User: A lone phenylalanine sits among leucines in the binding site of this integrating conjugative element protein from Methylophaga. What makes a minibinder suit it?

Target: MSRYLVFTLLLLCNIATQAGPKVVFDSGRTISSDKYLSELQSEPAPKQKPNIAKLATPNTPEMSVGRVTKRTVSLPYLPSPLFLVGADNISIQWLNKHRQALIKAGAVGLIVNSASASDLQAVIRAANGLQVSPASGSDLAKQFNLKHYPVLITRTQIAQ

Starting binder: DEETMKLLAQQIRIHGTILILLLEGDGDDESLSEEEKREKSREATESVMKQLTEQFQGILEEAQ

Folding the sequences together gives this model.
């Protein structure tokens, strides 16, 4: 069943490896990337990598902040818990409350709505220690009938 | 380019998790034909790959 998924991931890896970061290697001395890397890494200490926060603000019209009623699911292939949050104060409080449990569980997250880049950056900072990405949650919202965030999807539950 | 590789790896992990979740929600329905399952898998894969590609491009532009 997942043969097409595996083939697609393999094709993407091949293309990204050979065509993506054009690594002029060895004979060209790595394009001086050693020097440029040091400059970029030390350039702005507090904005070490704000590029995710600078990207387009995510929009998920199907979801809004609200309560989520716990329900049971069966998702045995899910490798990590996945949480969805917005850029609102309730999402930030939820992240602060659950940060350690989410880190311990290896959870990854989506920031599915933000009104501005400033709001997006604030929630990214509140997700300190967690792996998050701004992205539309519309496909997930339709698939799992998600109406509200914060919400956590695990192998056995969808809960707040 | 260690920082950039970390960000790219995070995007792969997050978007891979999304794809698995989308496929797992649909793929256990035995009533779907083989062509319907293939079509759903293709659509989910294309959507996730599009988002992943956009994130890669954004990260690489910022890292330059």
């Amino acid at each position: 069943m997942s043969r097409y998924l595996v083939f697609t991931l393999l094709l993407l890896c091949n293309i990204a490896t050979q065509a993506g970061p054009k690594v002029v290697f060895d004979s060209g001395r790595t394009i001086s990337s050693d020097k440029y890397l040091s400059e970029l890494q030390s350039e702005p200490a507090p904005k070490q990598k704000p590029n995710i926060a600078k990207l387009a603000t995510p929009n998920t019209p199907e979801m809004s902040v609200g309560r989520v009623t716990k329900r049971t699911v069966s998702l045995p292939y899910l490798p990590s818990p996945l949480f969805l949050v917005g850029a609102d104060n309730i999402s930030i409080q939820w992240l602060n409350k659950h940060r350690q449990a989410l880190i311990k569980a290896g959870a990854v997250g989506l920031i599915v709505n933000s009104a501005s880049a400033s709001d997006l950056q604030a929630v990214i900072r509140a997700a300190n220690g967690l792996q998050v990405s701004p992205a539309s949650g519309s496909d997930l919202a339709k698939q799992f009938n998600l109406k509200h965030y914060p919400v956590l999807i695990t192998r056995t539950q969808i809960a707040q | 380019d260690e920082e950039t590789m970390k960000l790219l790896a995070q995007q792969i992990r997050i978007h891979g998790t999304i794809l698995i979740l989308l496929l797992e929600g649909d793929g256990d329905d035995e009533s779907l034909s083989e062509e319907e399952k293939r079509e759903k898998s293709r659509e989910a894969t294309e959507s996730v790959m599009k988002q992943l590609t956009e994130q890669f491009q954004g990260i690489l532009e910022e890292a330059q």

Model: The binder has two helices, and the first supplies most of the interface. Every structure and binding verdict here comes from computation, not experiment. Each variant is compared with the parent sequence, the best design so far.

User: What about glutamate in place of the binder's Arg38, which rests against target Tyr4 from helix 2?

Model: It is predicted to be neutral. That contact goes, but the binder shifts and its Ile59 meets target Ile52, perhaps compensating.

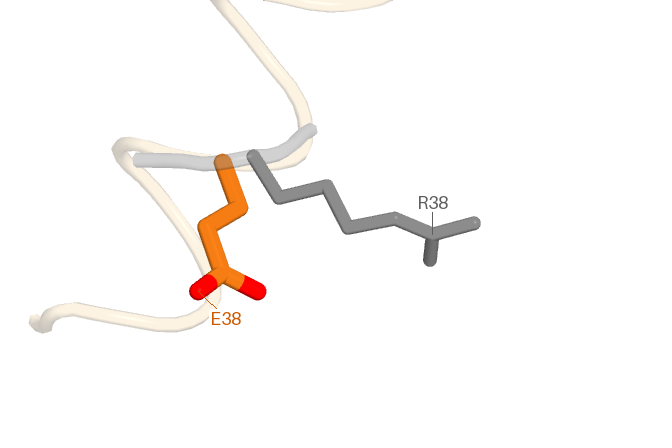
Glutamate (orange) in place of Arg38 (gray), with no target residue (blue) near enough to draw. Here and below, any dashes link polar atoms that lie close in one sampled model; only those that persist from model to model count as bonds in the text.

User: Phenylalanine in place of Leu23, which touches target Leu5 from helix 1?

Model: Also predicted to be neutral. The ring finds no lasting partner, suggesting that contact is dispensable.

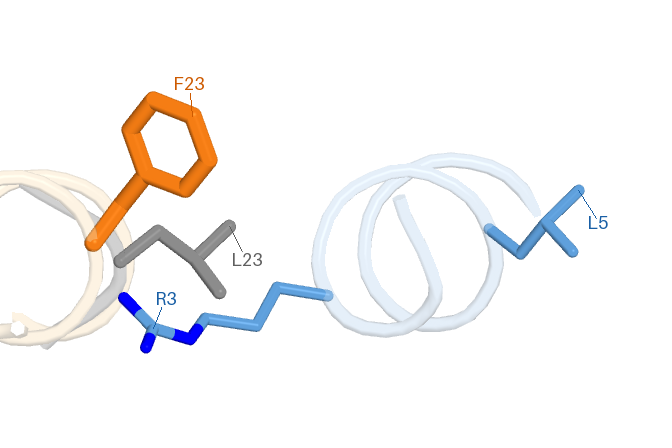
Phenylalanine in place of Leu23, with target Arg3 and Leu5.

User: In helix 1, aspartate in place of the uninvolved Glu3, and methionine in place of Arg13, which hydrogen-bonds to target Ser80, Gln131 and the Gly106 backbone?

Model: The pair is predicted to be neutral. Met13 only grazes target Gln131, while Asp3 reaches target Lys49, possibly offsetting the lost bonds.

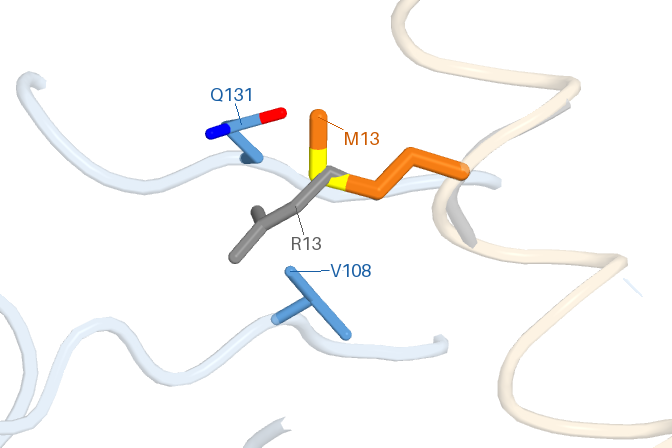
Methionine in place of Arg13, with target Val108 and Gln131.

User: Valine in place of Gln55, which hydrogen-bonds from helix 2 to the target's Pro134 backbone?

Model: This is predicted to be beneficial and joins the parent sequence. Val55 meets target Leu55, and binder Gln11 gains a bond to the target's Val132 backbone. Nonpolar packing and the adjusted fit may both help.

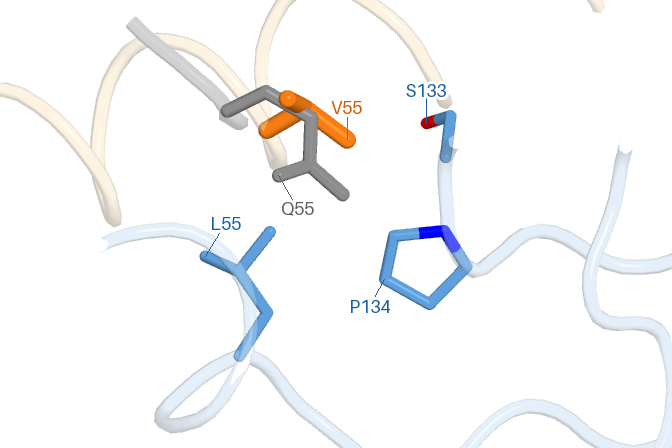
Valine in place of Gln55, with target Leu55, Ser133 and Pro134.

User: Tyrosine in place of Ile59, one turn along, against target Ile52?

Model: It is predicted to be strongly deleterious. Tyrosine holds no steady contact, and binder Leu22 and Gly25 lose target Gln143. The ring is probably too bulky here.

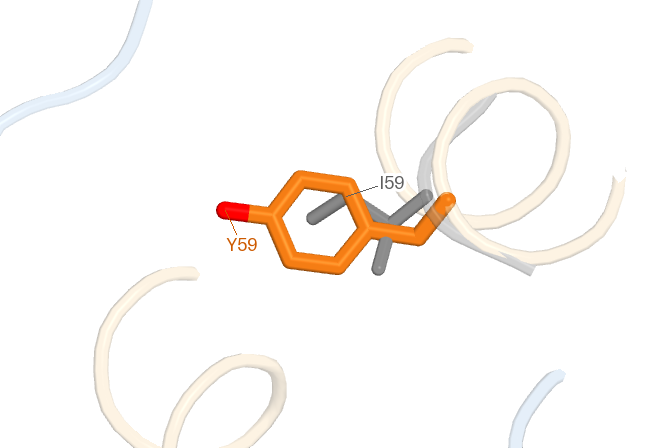
Tyrosine in place of Ile59.

User: Glutamine in place of Asp28, which brushes target Ser74 from helix 1's end, and methionine in place of Phe56, which lacks a steady partner?

Model: Together they are predicted to be strongly beneficial, and both are kept. The longer Gln28 hydrogen-bonds to the target's Ser74 backbone, while Met56 remains unengaged. Neither can be credited alone.

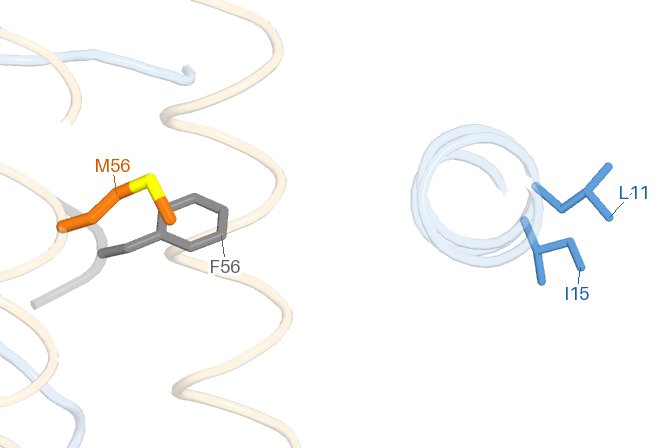
Methionine in place of Phe56, with target Leu11 and Ile15.

User: Methionine in place of Arg13 by itself, with the arginine still bonding to target Ser80, Gly106 and Gln131?

Model: Here it is predicted to be deleterious. Methionine cannot replace those bonds, and the earlier variant's Asp3 or different pose may have masked that cost.

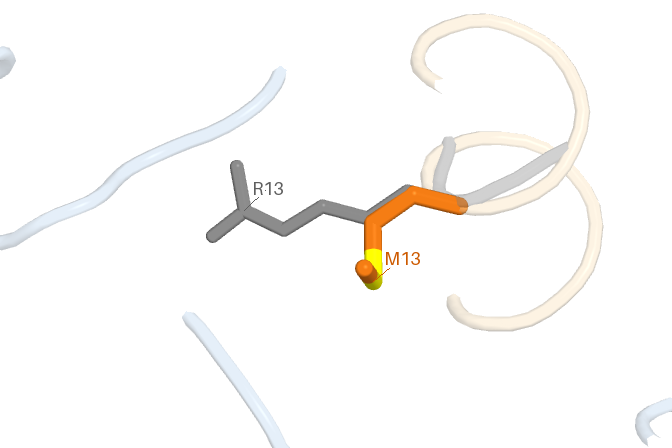
Methionine in place of Arg13.

User: Histidine in place of Gln51, which bonds from helix 2 to the target's Ser136 backbone?

Model: That is predicted to be strongly deleterious. The bond disappears, as does one between binder His15 and target Ser133. The stiffer ring probably cannot match glutamine's reach.

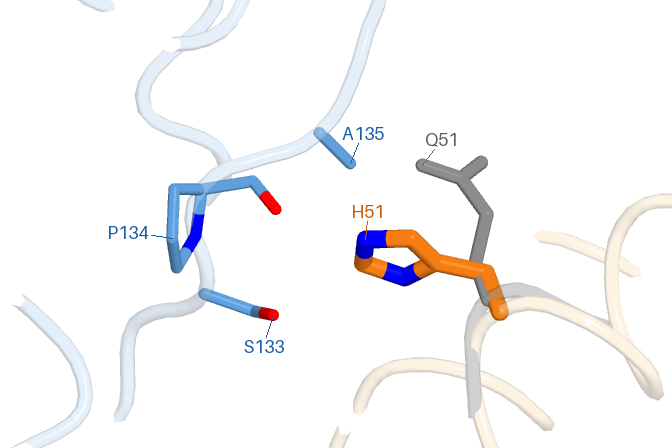
Histidine in place of Gln51, with target Ser133, Pro134 and Ala135.

User: In helix 1, isoleucine in place of the partnerless Ala9, and isoleucine in place of Leu21, nestled among target Leu75, Leu78, Leu140, Phe144 and Ile153?

Model: The combination is predicted to be deleterious. Ile9 gains no contact, and Ile21 loses target Leu140. Branching near the backbone may suit this pocket poorly, though neither change is isolated.

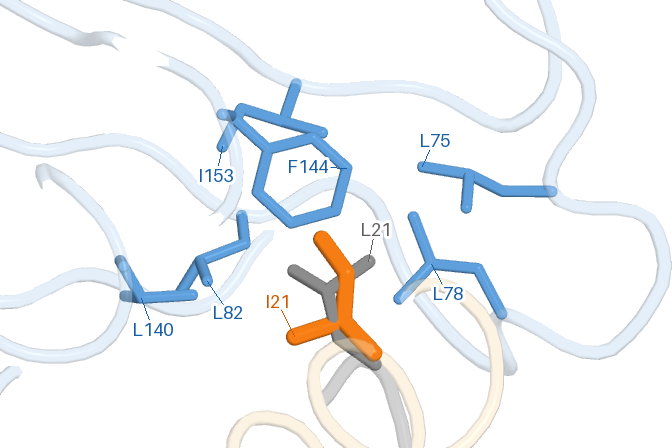
Isoleucine in place of Leu21, with target residues including Leu140 and Phe144.

User: In helix 2, glutamine in place of Lys40, which grazes target Gln143, and histidine in place of Glu62, against target Lys54?

Model: These are predicted to be deleterious. Both contacts persist, leaving the result unexplained.

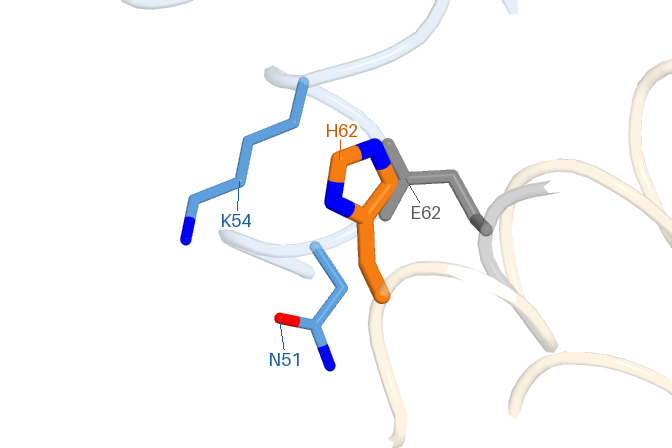
Histidine in place of Glu62, with target Asn51 and Lys54.

User: Aspartate in place of Glu3, now brushing target Lys49, and phenylalanine in place of Thr17, against target Pro79 and Val108?

Model: This variant is predicted to be strongly deleterious. Asp3 settles against target Lys49. Phe17 spreads onto target Ser80, and binder Arg13 loses its bonds to that serine and target Gly106. Crowding by the ring seems likely.

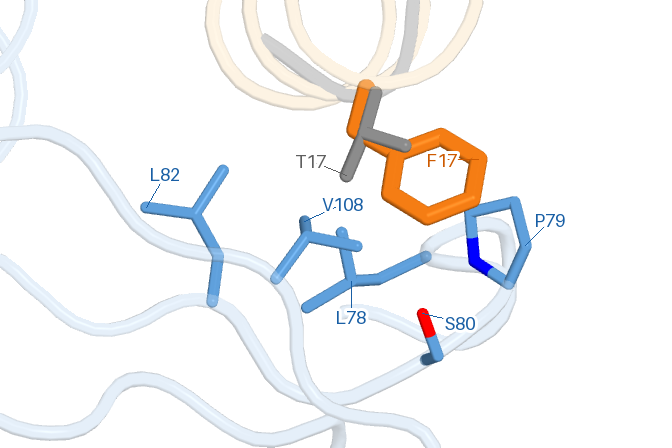
Phenylalanine in place of Thr17, with target Pro79, Ser80 and Val108.

User: Isoleucine in place of Leu60, which has no lasting target contact, and glutamine in place of Glu62, beside target Lys54?

Model: They are predicted to be beneficial, and both carry forward. Gln62 adds target Pro50 and a bond to the target's Asn51 backbone, while binder Ile59 moves from target Ile52 to Leu55. The end of helix 2 may sit better.

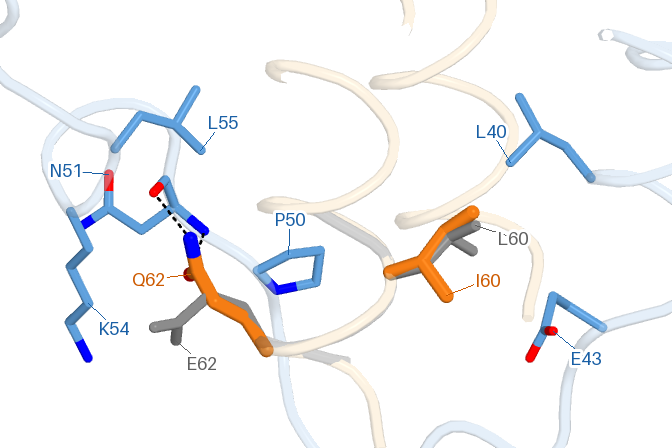
Isoleucine in place of Leu60 and glutamine in place of Glu62, with target Pro50, Asn51, Lys54 and Leu55.

User: Isoleucine in place of Asp26, which hydrogen-bonds from helix 1 to target Gln143?

Model: Predicted to be beneficial, it enters the parent sequence. Ile26 lies against that glutamine while binder Asp29 takes over the bonding, apparently adding packing without sacrificing polar contact.

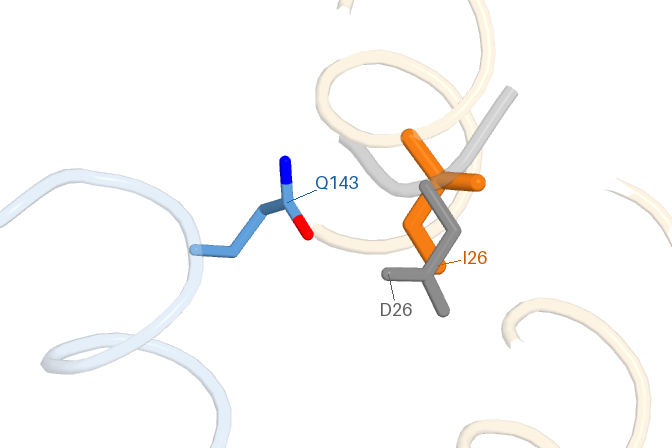
Isoleucine in place of Asp26, with target Gln143.

User: Glutamate back in place of Gln62, which contacts target Pro50, Asn51 and Lys54?

Model: The reversal is predicted to be neutral, so glutamine stays. A salt bridge to target Lys54 replaces the other contacts. Ile60 may therefore have contributed to the earlier gain.

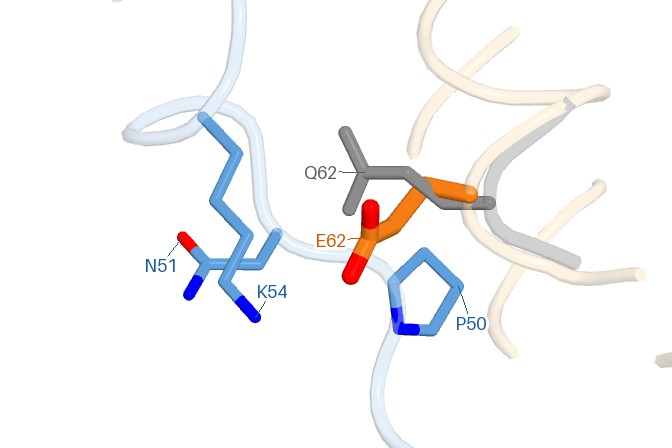
Glutamate in place of Gln62, with target Pro50, Asn51 and Lys54.

User: In helix 1, tyrosine in place of Gly16, which skims target Leu12, and histidine in place of Leu19, against target Thr8?

Model: The net effect is predicted to be neutral. Tyr16 reaches target Tyr4 and Pro79, but binder Thr17 loses that proline and His19 disengages. Gains and losses plausibly cancel.

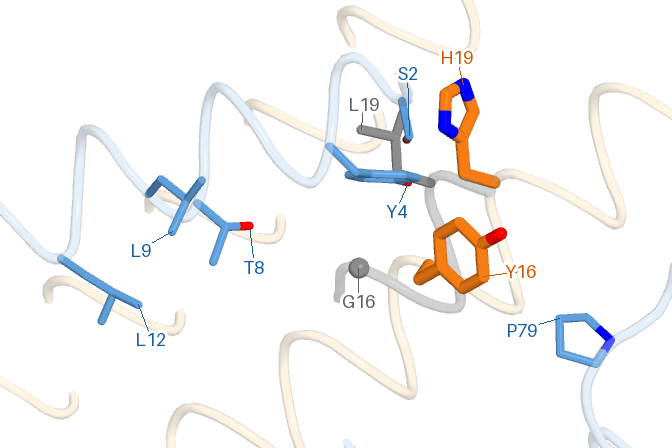
Tyrosine in place of Gly16 and histidine in place of Leu19, with target Tyr4, Thr8 and Pro79.

User: Asparagine in place of Arg13, the partner of target Ser80, Gly106 and Gln131, and isoleucine in place of Leu23, beside target Leu5?

Model: This is predicted to be neutral. Ile23 loses its contact, but Asn13 keeps a bond to target Gln131, which may suffice.

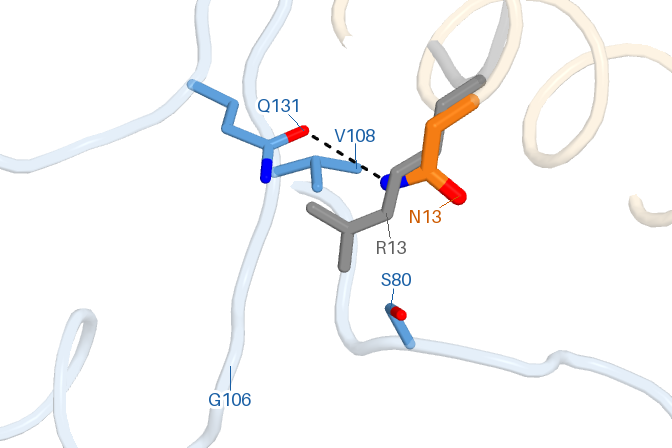
Asparagine in place of Arg13, with target Ser80, Gly106, Val108 and Gln131.

User: Glutamate in place of Gln10, against target Gln131, and asparagine in place of Gln28, bonded to the target's Ser74 backbone?

Model: These helix 1 changes are predicted to be neutral. Glu10 keeps its contact, while the shorter Asn28 merely brushes target Ser74 and Leu75. That backbone bond therefore seems insufficient to explain the large gain from Gln28 with Met56.

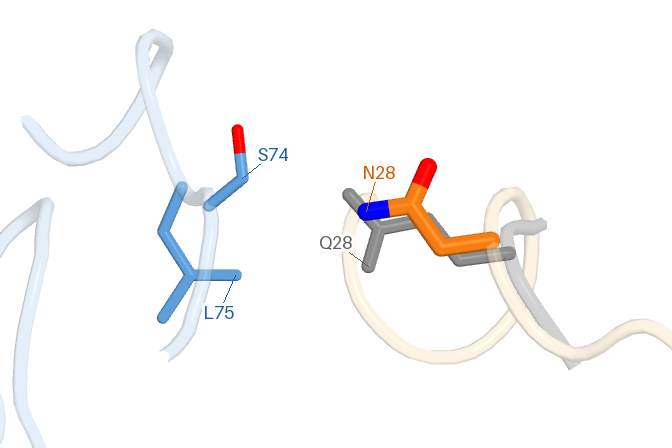
Asparagine in place of Gln28, with target Ser74 and Leu75.

User: Which design ranks highest overall?

Model: The one carrying Ile26, Gln28, Val55, Met56, Ile60 and Gln62. Together these changes are predicted to be strongly beneficial relative to the start, and the interface is modelled with confidence.

Its sequence: DEETMKLLAQQIRIHGTILILLLEGIGQDESLSEEEKREKSREATESVMKQLTEVMQGIIEQAQ

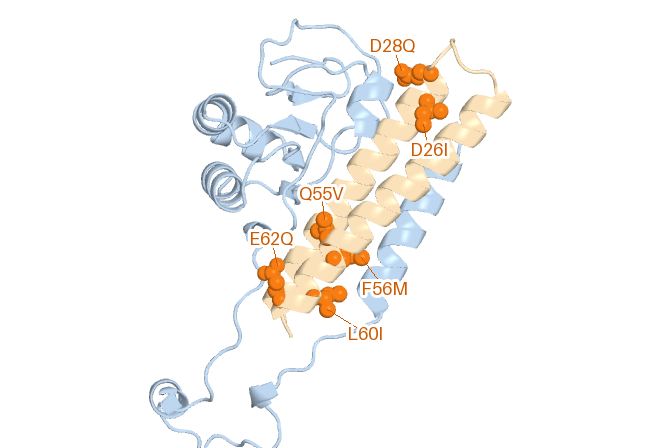
The whole complex, target pale blue and binder pale orange, with side chains differing from the start as orange spheres.

User: So what does this target want from a binder?

Model: The predictions favor a nonpolar face on helix 1, with Ile14, Ile18 and Leu21 covering the target's patch from Val108 to Phe144. Around it they favor a small residue at binder position 17, hydrogen-bonding side chains at 13 and 51, and isoleucine at 26 against target Gln143. Binder Gln11 and Glu24 also supply hydrogen bonds, though no variant tests them.

On helix 2, they favor compact nonpolar residues at 55 and 59 against target Leu55, and glutamine or glutamate at 62. The contacts of binder positions 23 and 38 appear expendable. They disfavor tyrosine at 59, histidine at 51, methionine alone at 13 and, less certainly because the changes were paired, phenylalanine at 17 and isoleucine at 21.